# Side-chain replacements in a minibinder against a helix-turn-helix type 11 domain-containing protein

The target is a helix-turn-helix type 11 domain-containing protein.

Target sequence: MFLPVNEKQFGFWKMRRTGMTNISIANLLGITRQGVSQALRAMDEKIESSLREMAQSNKIQIEKIDVEKGVLFGRSVPFQTNAYVFVSEKHGMQVWYEHDGDCGSCDEYTKCIEFIWDFASELGIKIEKTADPTKMAEELLAKIRGLSG

Starting binder sequence: EKRLKKIYTYTLDDGTIINVKIDGSIMTVIATDKDGNLLFPLTVFVKQKDVLDLLEHSVDVAIRFVEKIKQ

Predicted complex (target, then binder):
Amino acid sequence: MFLPVNEKQFGFWKMRRTGMTNISIANLLGITRQGVSQALRAMDEKIESSLREMAQSNKIQIEKIDVEKGVLFGRSVPFQTNAYVFVSEKHGMQVWYEHDGDCGSCDEYTKCIEFIWDFASELGIKIEKTADPTKMAEELLAKIRGLSG
Amino acid sequence: EKRLKKIYTYTLDDGTIINVKIDGSIMTVIATDKDGNLLFPLTVFVKQKDVLDLLEHSVDVAIRFVEKIKQ
């Protein structure tokens, strides 16, 4: 585990992140609903703290934080562009600076698509698979914003 | 334009190792403790022309994060 978090609490957070309710998590694990809620609150505080720390350290002005999805939307002061911080179960902490839309070679392109696809899967969000990672990222981010209300 | 590929390794006083891999527009920063446990994975997507400007900063971010974990 790469975050400074309790592995059990992170497990609850991952389950809720896919859309599970506290009641469903409690039933699955044979514990109380209140115990799940308490663990999620503790985990949410650590996720938010980590997202804010990463943004501050990278001089990203925070626009919005979605702690449940592990996504921070912001604006990079040094680069004058949109910036995003993600908590990925598979890929760890991710800082993405929006740029004119080109990952360079086939290897970069494949890694960009892999991350976007994996992160969408971690969130339980369906996106259309395309040959353009910028378009895939735009769809994913738009859906995240829509679900965040 | 030629694809930039670089690898850097930094060892801290407490035995923490920070490895940085740059591959085009992608920089991966991984911190491991003296026992080999993964402490901090960070991936940065930024234009290749800007990636080296972020190298020193990204290492500093990893160091600060590792120090916070130990608290």

All structures and binding outcomes described here are computational predictions rather than measurements.

## Phe65→Val

Phe65→Val, in the binder's helix, is predicted to impair binding relative to the starting design. The phenylalanine only grazes target Ser50, yet the valine mutant cannot be placed reliably on the target. So slight a contact does not explain the result, though the ring may help support the binder's own fold.

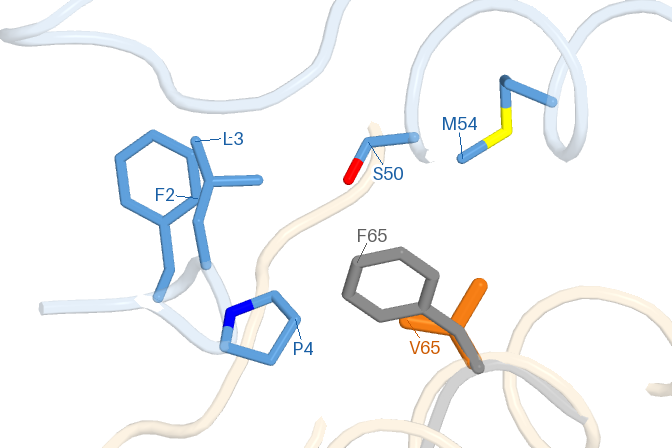
Phe65→Val is overlaid on the earlier pose, with the old side chain in gray, the new one in orange and target residues, including Pro4, Ser50 and Met54, in blue. The close-ups each come from a single predicted structure, whose polar contacts are dashed; the text follows the consensus of the predictions, so the two can differ.

## Val61→Arg

The Val61→Arg mutant ranks lower than the starting design, which remains the running best. From the binder's helix, valine rests against target Met54 and Ser57, whereas arginine leaves the binding mode uncertain. A long, charged side chain probably fits poorly where a compact hydrophobic one meets methionine.

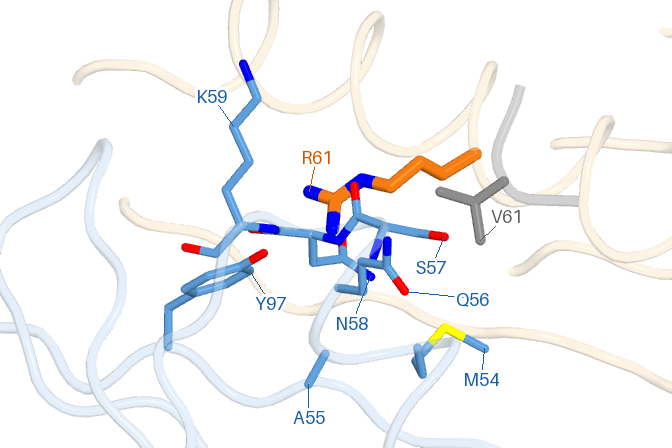
Val61→Arg is superimposed on the earlier pose near target Met54, Ser57 and Asn58.

## Asp23→Tyr

For Asp23→Tyr, in the binder's second strand, the predicted effect is negative. The aspartate forms a salt bridge with target Lys111, and the mutant yields no dependable complex. Loss of the complementary charge is a plausible cause, although the added bulk could also matter.

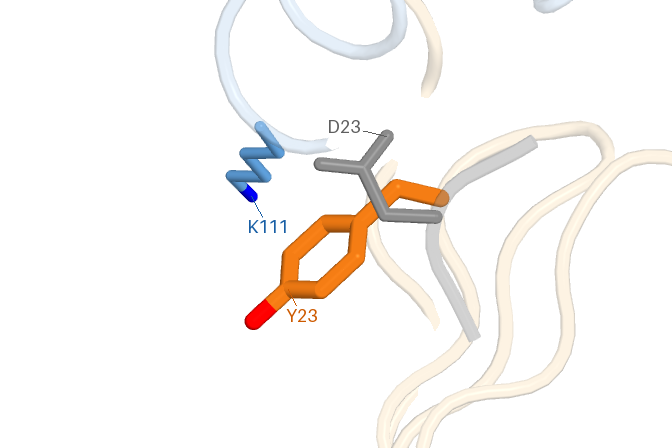
Asp23→Tyr is laid onto the earlier pose beside target Lys111.

## Lys47→Leu

Lys47→Leu underperforms the running best in silico. In the loop after the binder's fourth strand, the lysine lies against target His99 and forms a salt bridge with target Asp100. Leucine offers hydrocarbon but no charge, which may be why this mutant finds no well-defined position on the target.

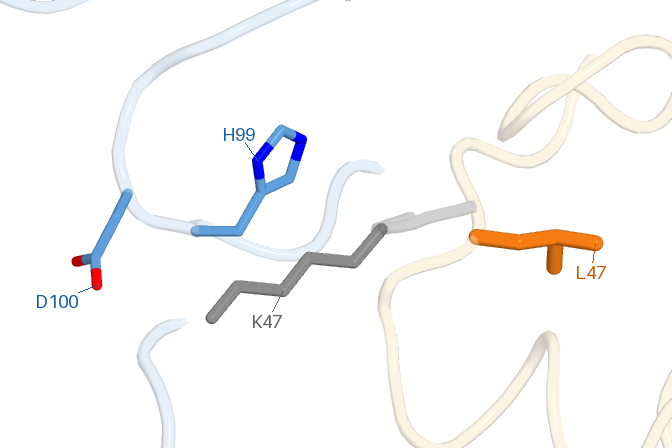
Lys47→Leu is overlaid on the earlier pose with target His99 and Asp100.

## Thr43→Ser

The Thr43→Ser replacement is predicted to destabilize the complex. Thr43 sits in the binder's fourth strand, pairing its backbone with target Met93 and Val95 while also touching and hydrogen bonding to target Gln94. Serine retains a hydroxyl, but the docking becomes uncertain. The missing methyl group probably counts, since β-branched residues favor an extended strand.

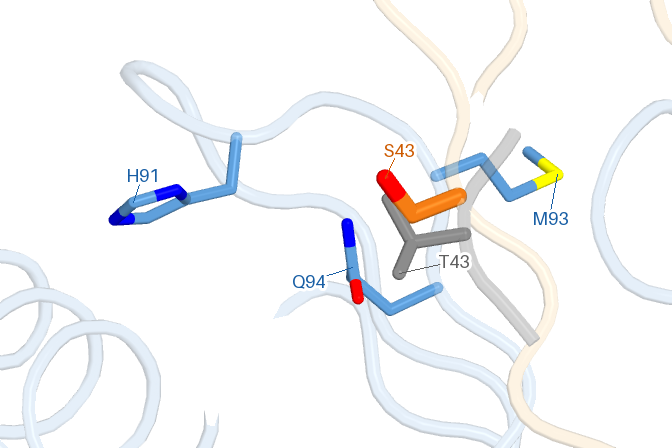
Thr43→Ser is shown with target His91, Met93 and Gln94.

## Lys47→Val

With Lys47→Val, the binder ranks lower than the running best. Valine is short and neutral, unable to reproduce the lysine's salt bridge to target Asp100 and perhaps unable to reach target His99. No trustworthy arrangement emerges for the mutant, so this explanation rests on the original contacts.

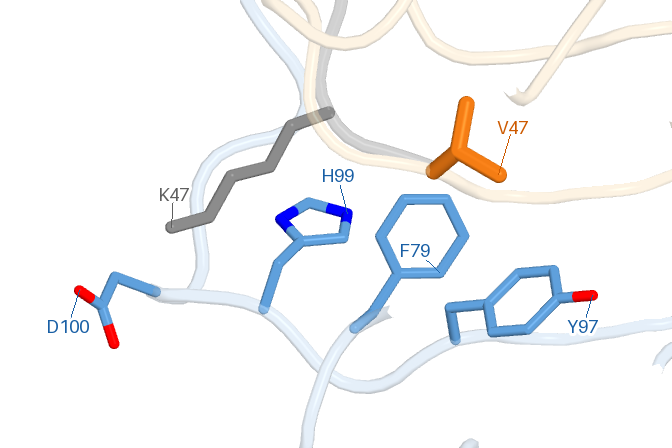
Lys47→Val is superimposed on the earlier pose near target Tyr97, His99 and Asp100.

## Lys47→Tyr

Lys47→Tyr is predicted to impair binding. An aromatic ring could in principle stack on target His99, where the lysine rests, but no convincing complex results. Leucine, valine and tyrosine differ in shape and all lack a positive charge, suggesting that attraction to target Asp100 matters in the starting design.

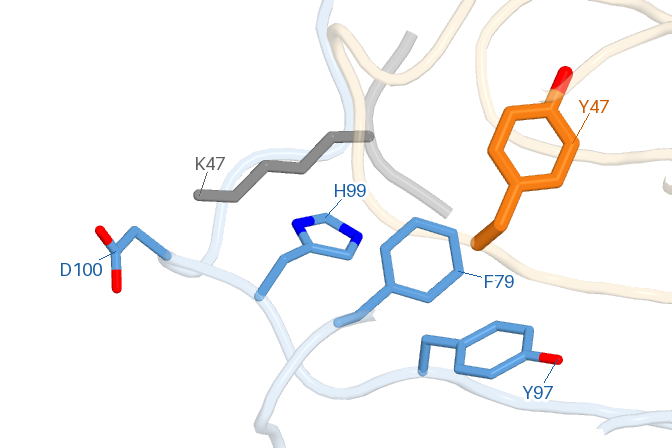
Lys47→Tyr is laid onto the earlier pose among target Phe79, Tyr97, His99 and Asp100.

## Leu54→Tyr

The predicted effect of Leu54→Tyr is negative, and the starting design stays the running best. Leucine extends from the binder's helix onto target Phe79 and Tyr97, while the mutant's placement is unresolved. This aromatic patch may have too little room for a rigid ring with a polar tip.

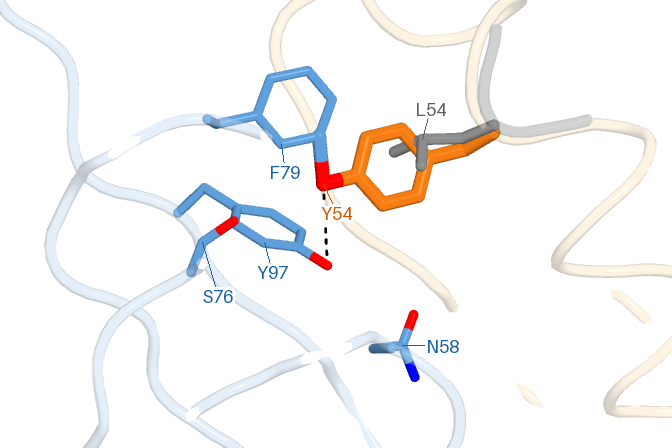
Leu54→Tyr appears with target Asn58, Ser76, Phe79 and Tyr97.

## Val44→Ile

Val44→Ile is predicted to improve binding and is carried forward in the running best. Both side chains lean on target Tyr97 from the binder's fourth strand, and elsewhere binder His57 stops packing against target Asn58. No new partner accounts for the gain. Isoleucine may simply fill the space better while keeping the β-branching that suits a strand.

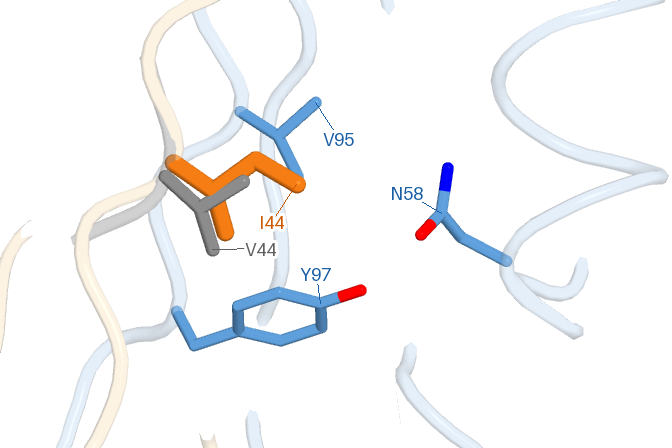
Val44→Ile is shown with target Asn58, Val95 and Tyr97.

## Ile44→Asp

Ile44→Asp ranks far lower than the new running best. Isoleucine covers part of target Tyr97, whereas the aspartate mutant has no reliable binding mode. Burying a carboxylate against this largely hydrophobic surface would be costly, and aspartate is also a poor strand former.

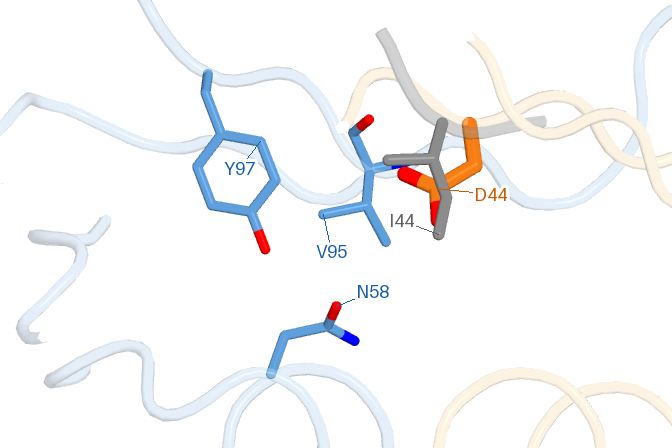
Ile44→Asp is drawn beside target Asn58, Val95 and Tyr97.

## Ile44→Gln

The Ile44→Gln mutant underperforms in silico, so Ile44 stays. Glutamine still reaches the target, but touches Val95 there instead of Tyr97. A neutral amide seems easier to accommodate than aspartate's charge, yet the series points to a branched hydrophobic residue at this binder position.

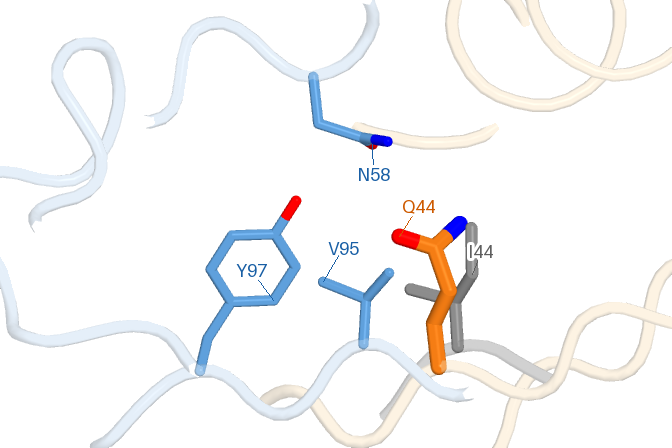
Ile44→Gln appears alongside target Asn58, Val95 and Tyr97.

## Asp53→Gln

Asp53→Gln outperforms the running best by a wide margin in silico and is kept along with Ile44. The aspartate, in the binder's helix, has no persistent contact with the target, while glutamine reaches target Phe79. Its extra length and neutral amide probably let it lie against the ring. Removing a negative charge near binder Asp50 may also favor the helix.

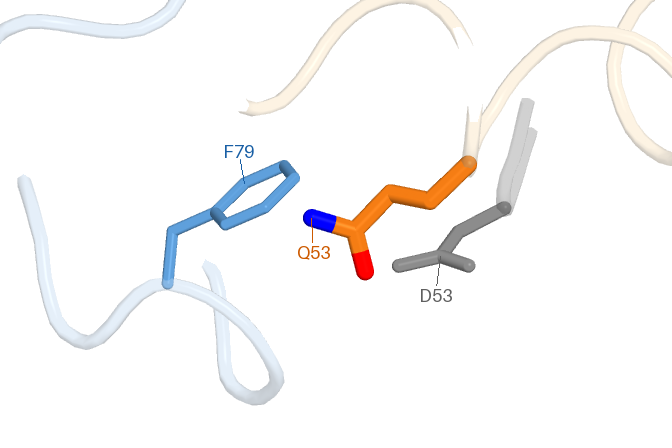
Asp53→Gln is shown next to target Phe79.

## Thr43→Leu

Thr43→Leu is predicted to destabilize the complex severely. In the running best, threonine pairs its backbone with target Met93 and Val95, hydrogen bonds to target Gln94, and lies against both that residue and target Phe115. Leucine merely touches target Val95, with those backbone bonds gone. Binder His57 and Arg64 also lose their hydrogen bonds to target Ser57, suggesting that a disturbance in the strand spreads to the helix.

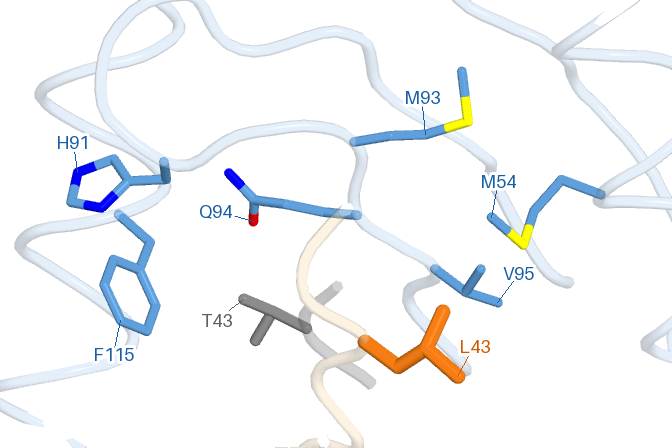
Thr43→Leu is drawn with nearby target residues, including Met93, Gln94, Val95 and Phe115.

## Pro41→Met

The predicted effect of Pro41→Met is essentially neutral, and the running best keeps its proline. This position in the binder's fourth strand retains its backbone bonding to target Met93, while the side chain trades target Phe2 and Gly92 for His91. Binder Ile69 gains contact with target Leu3, and binder Phe40 leaves target Met54. These exchanges appear to balance out.

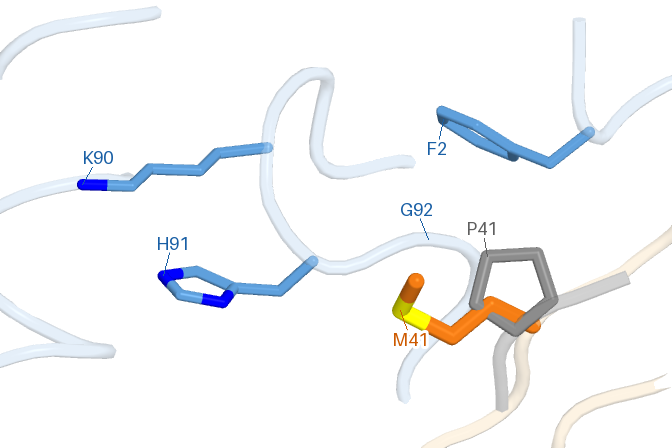
Pro41→Met appears with target Phe2, Lys90, His91 and Gly92.

## Thr43→Glu

With Thr43→Glu, the design ranks far lower. Glutamate preserves the backbone pairing and the interactions with target Gln94, but neither it nor binder Phe45 now rests on target Phe115. Binder Phe40 and Pro41 lose their packing against target Met93 and Gly92, respectively. New contacts from binder Lys47 to target Asp102 and binder Val61 to target Ser57 evidently do not compensate. Serine, leucine and glutamate all lack threonine's compact β-branched shape, which may be what seats this strand.

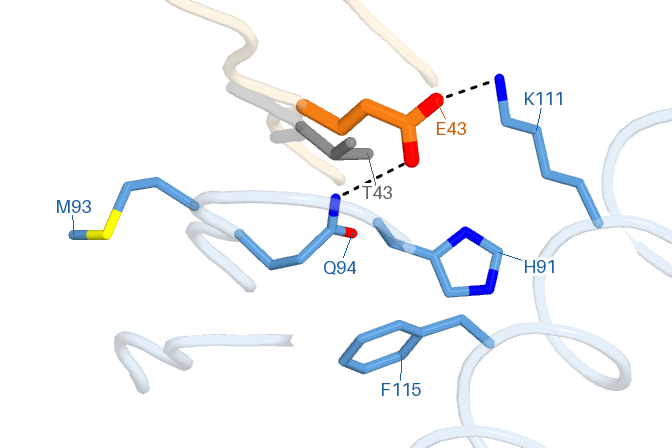
Thr43→Glu is shown near target Met93, Gln94, Lys111 and Phe115.

## Arg64→Phe

Arg64→Phe is predicted to impair binding greatly. From the binder's helix, arginine hydrogen bonds to target Ser57, whereas phenylalanine lies against target Glu53 and has neither a donor nor a charge to offer this polar patch. Binder Thr43 and Phe45 also lose contact with target Phe115, so the arginine may help set the orientation of the whole binder.

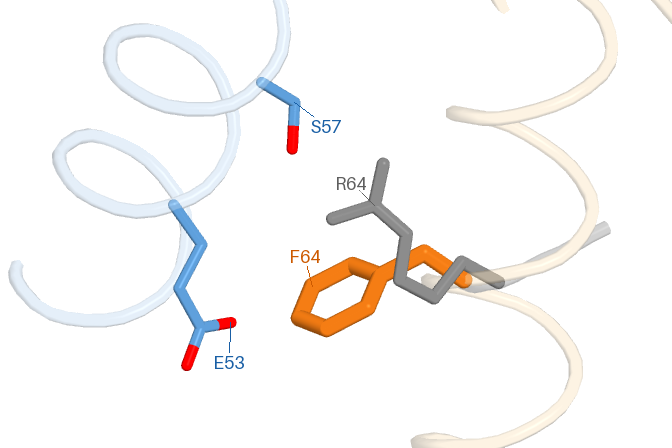
Arg64→Phe is drawn beside target Glu53 and Ser57.

## Asp50→Ile

For Asp50→Ile, the predicted effect is strongly negative. The aspartate touches target Phe79, seemingly a good partner for a hydrophobic residue, yet the mutant cannot be docked with any certainty. That contact does not explain the loss. Aspartate often stabilizes the beginning of a helix, where this binder residue sits, and isoleucine may disturb the local structure.

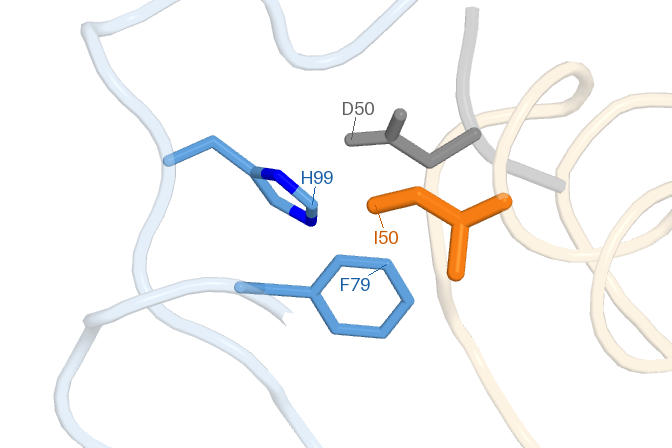
Asp50→Ile appears with target Phe79 and His99.

## Ser58→Asn

Ser58→Asn is predicted to stabilize the complex and joins the running best. The serine in the binder's helix makes no lasting target contact, but the longer asparagine hydrogen bonds to the target's own Asn58. Binder Ile44, Leu54 and Phe65 gain packing against target Val95, Tyr97 and Pro4, respectively. In exchange, binder Phe40 and Lys68 stop packing against target Met54 and Glu53, and binder His57 loses its hydrogen bond to the backbone of target Ser57. The new amide plausibly settles the helix into a better overall fit.

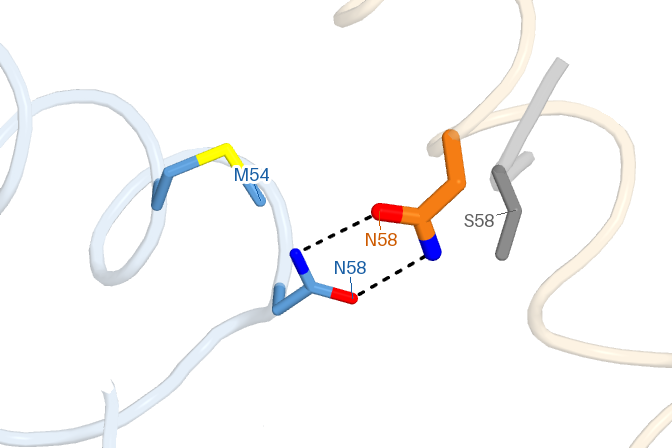
Binder Ser58→Asn is shown with target Met54 and Asn58.

## The resulting design and what the target favors

The best design overall combines Val44→Ile, Asp53→Gln and Ser58→Asn. It ranks far higher than the start, and its interface is predicted with confidence.

Final binder sequence: EKRLKKIYTYTLDDGTIINVKIDGSIMTVIATDKDGNLLFPLTIFVKQKDVLQLLEHNVDVAIRFVEKIKQ

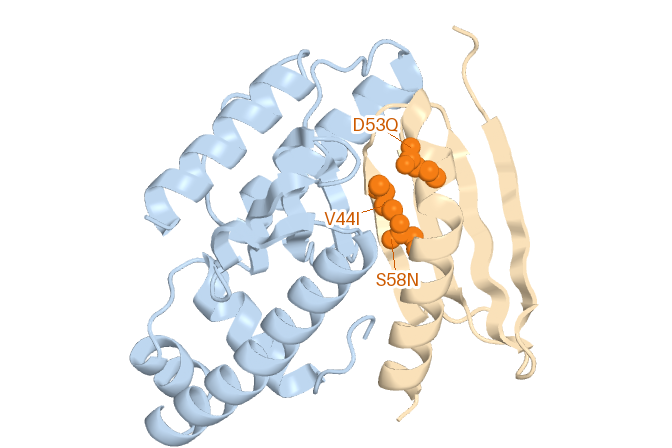
The whole final complex is shown with the target in pale blue, the binder in pale orange and the side chains that differ from the start as orange spheres.

The predictions favor a binder strand that pairs with the target's backbone at Met93, Val95 and Tyr97. On that binder strand, position 43 does best as threonine and position 44 as a branched hydrophobic residue, with isoleucine ahead of valine. Binder Phe45, which is never varied, covers target Trp96, Cys112 and Phe115, while binder position 41 accepts either proline or methionine.

Along the binder's helix, the favored residues are Gln53 against target Phe79, Leu54 against target Phe79 and Tyr97, and the compact Val61 against target Met54. Binder Phe65 ends up nestled among target Pro4, Met54 and Met93. Polar partners complete this face, with binder Asn58 bonding to target Asn58 and binder Arg64 engaging target Glu53 and Ser57.

The predictions also favor keeping binder Asp23, Lys47 and Asp50, even though the starting salt bridges of Asp23 and Lys47 do not persist in the final model. They argue against polar or charged side chains at binder position 44, bulky polar ones at 54 and 61, and loss of β-branching at 43. They equally discourage exchanging the charged residues at binder positions 23, 47, 50 and 64 for hydrophobic or aromatic ones, even when a target ring lies within reach.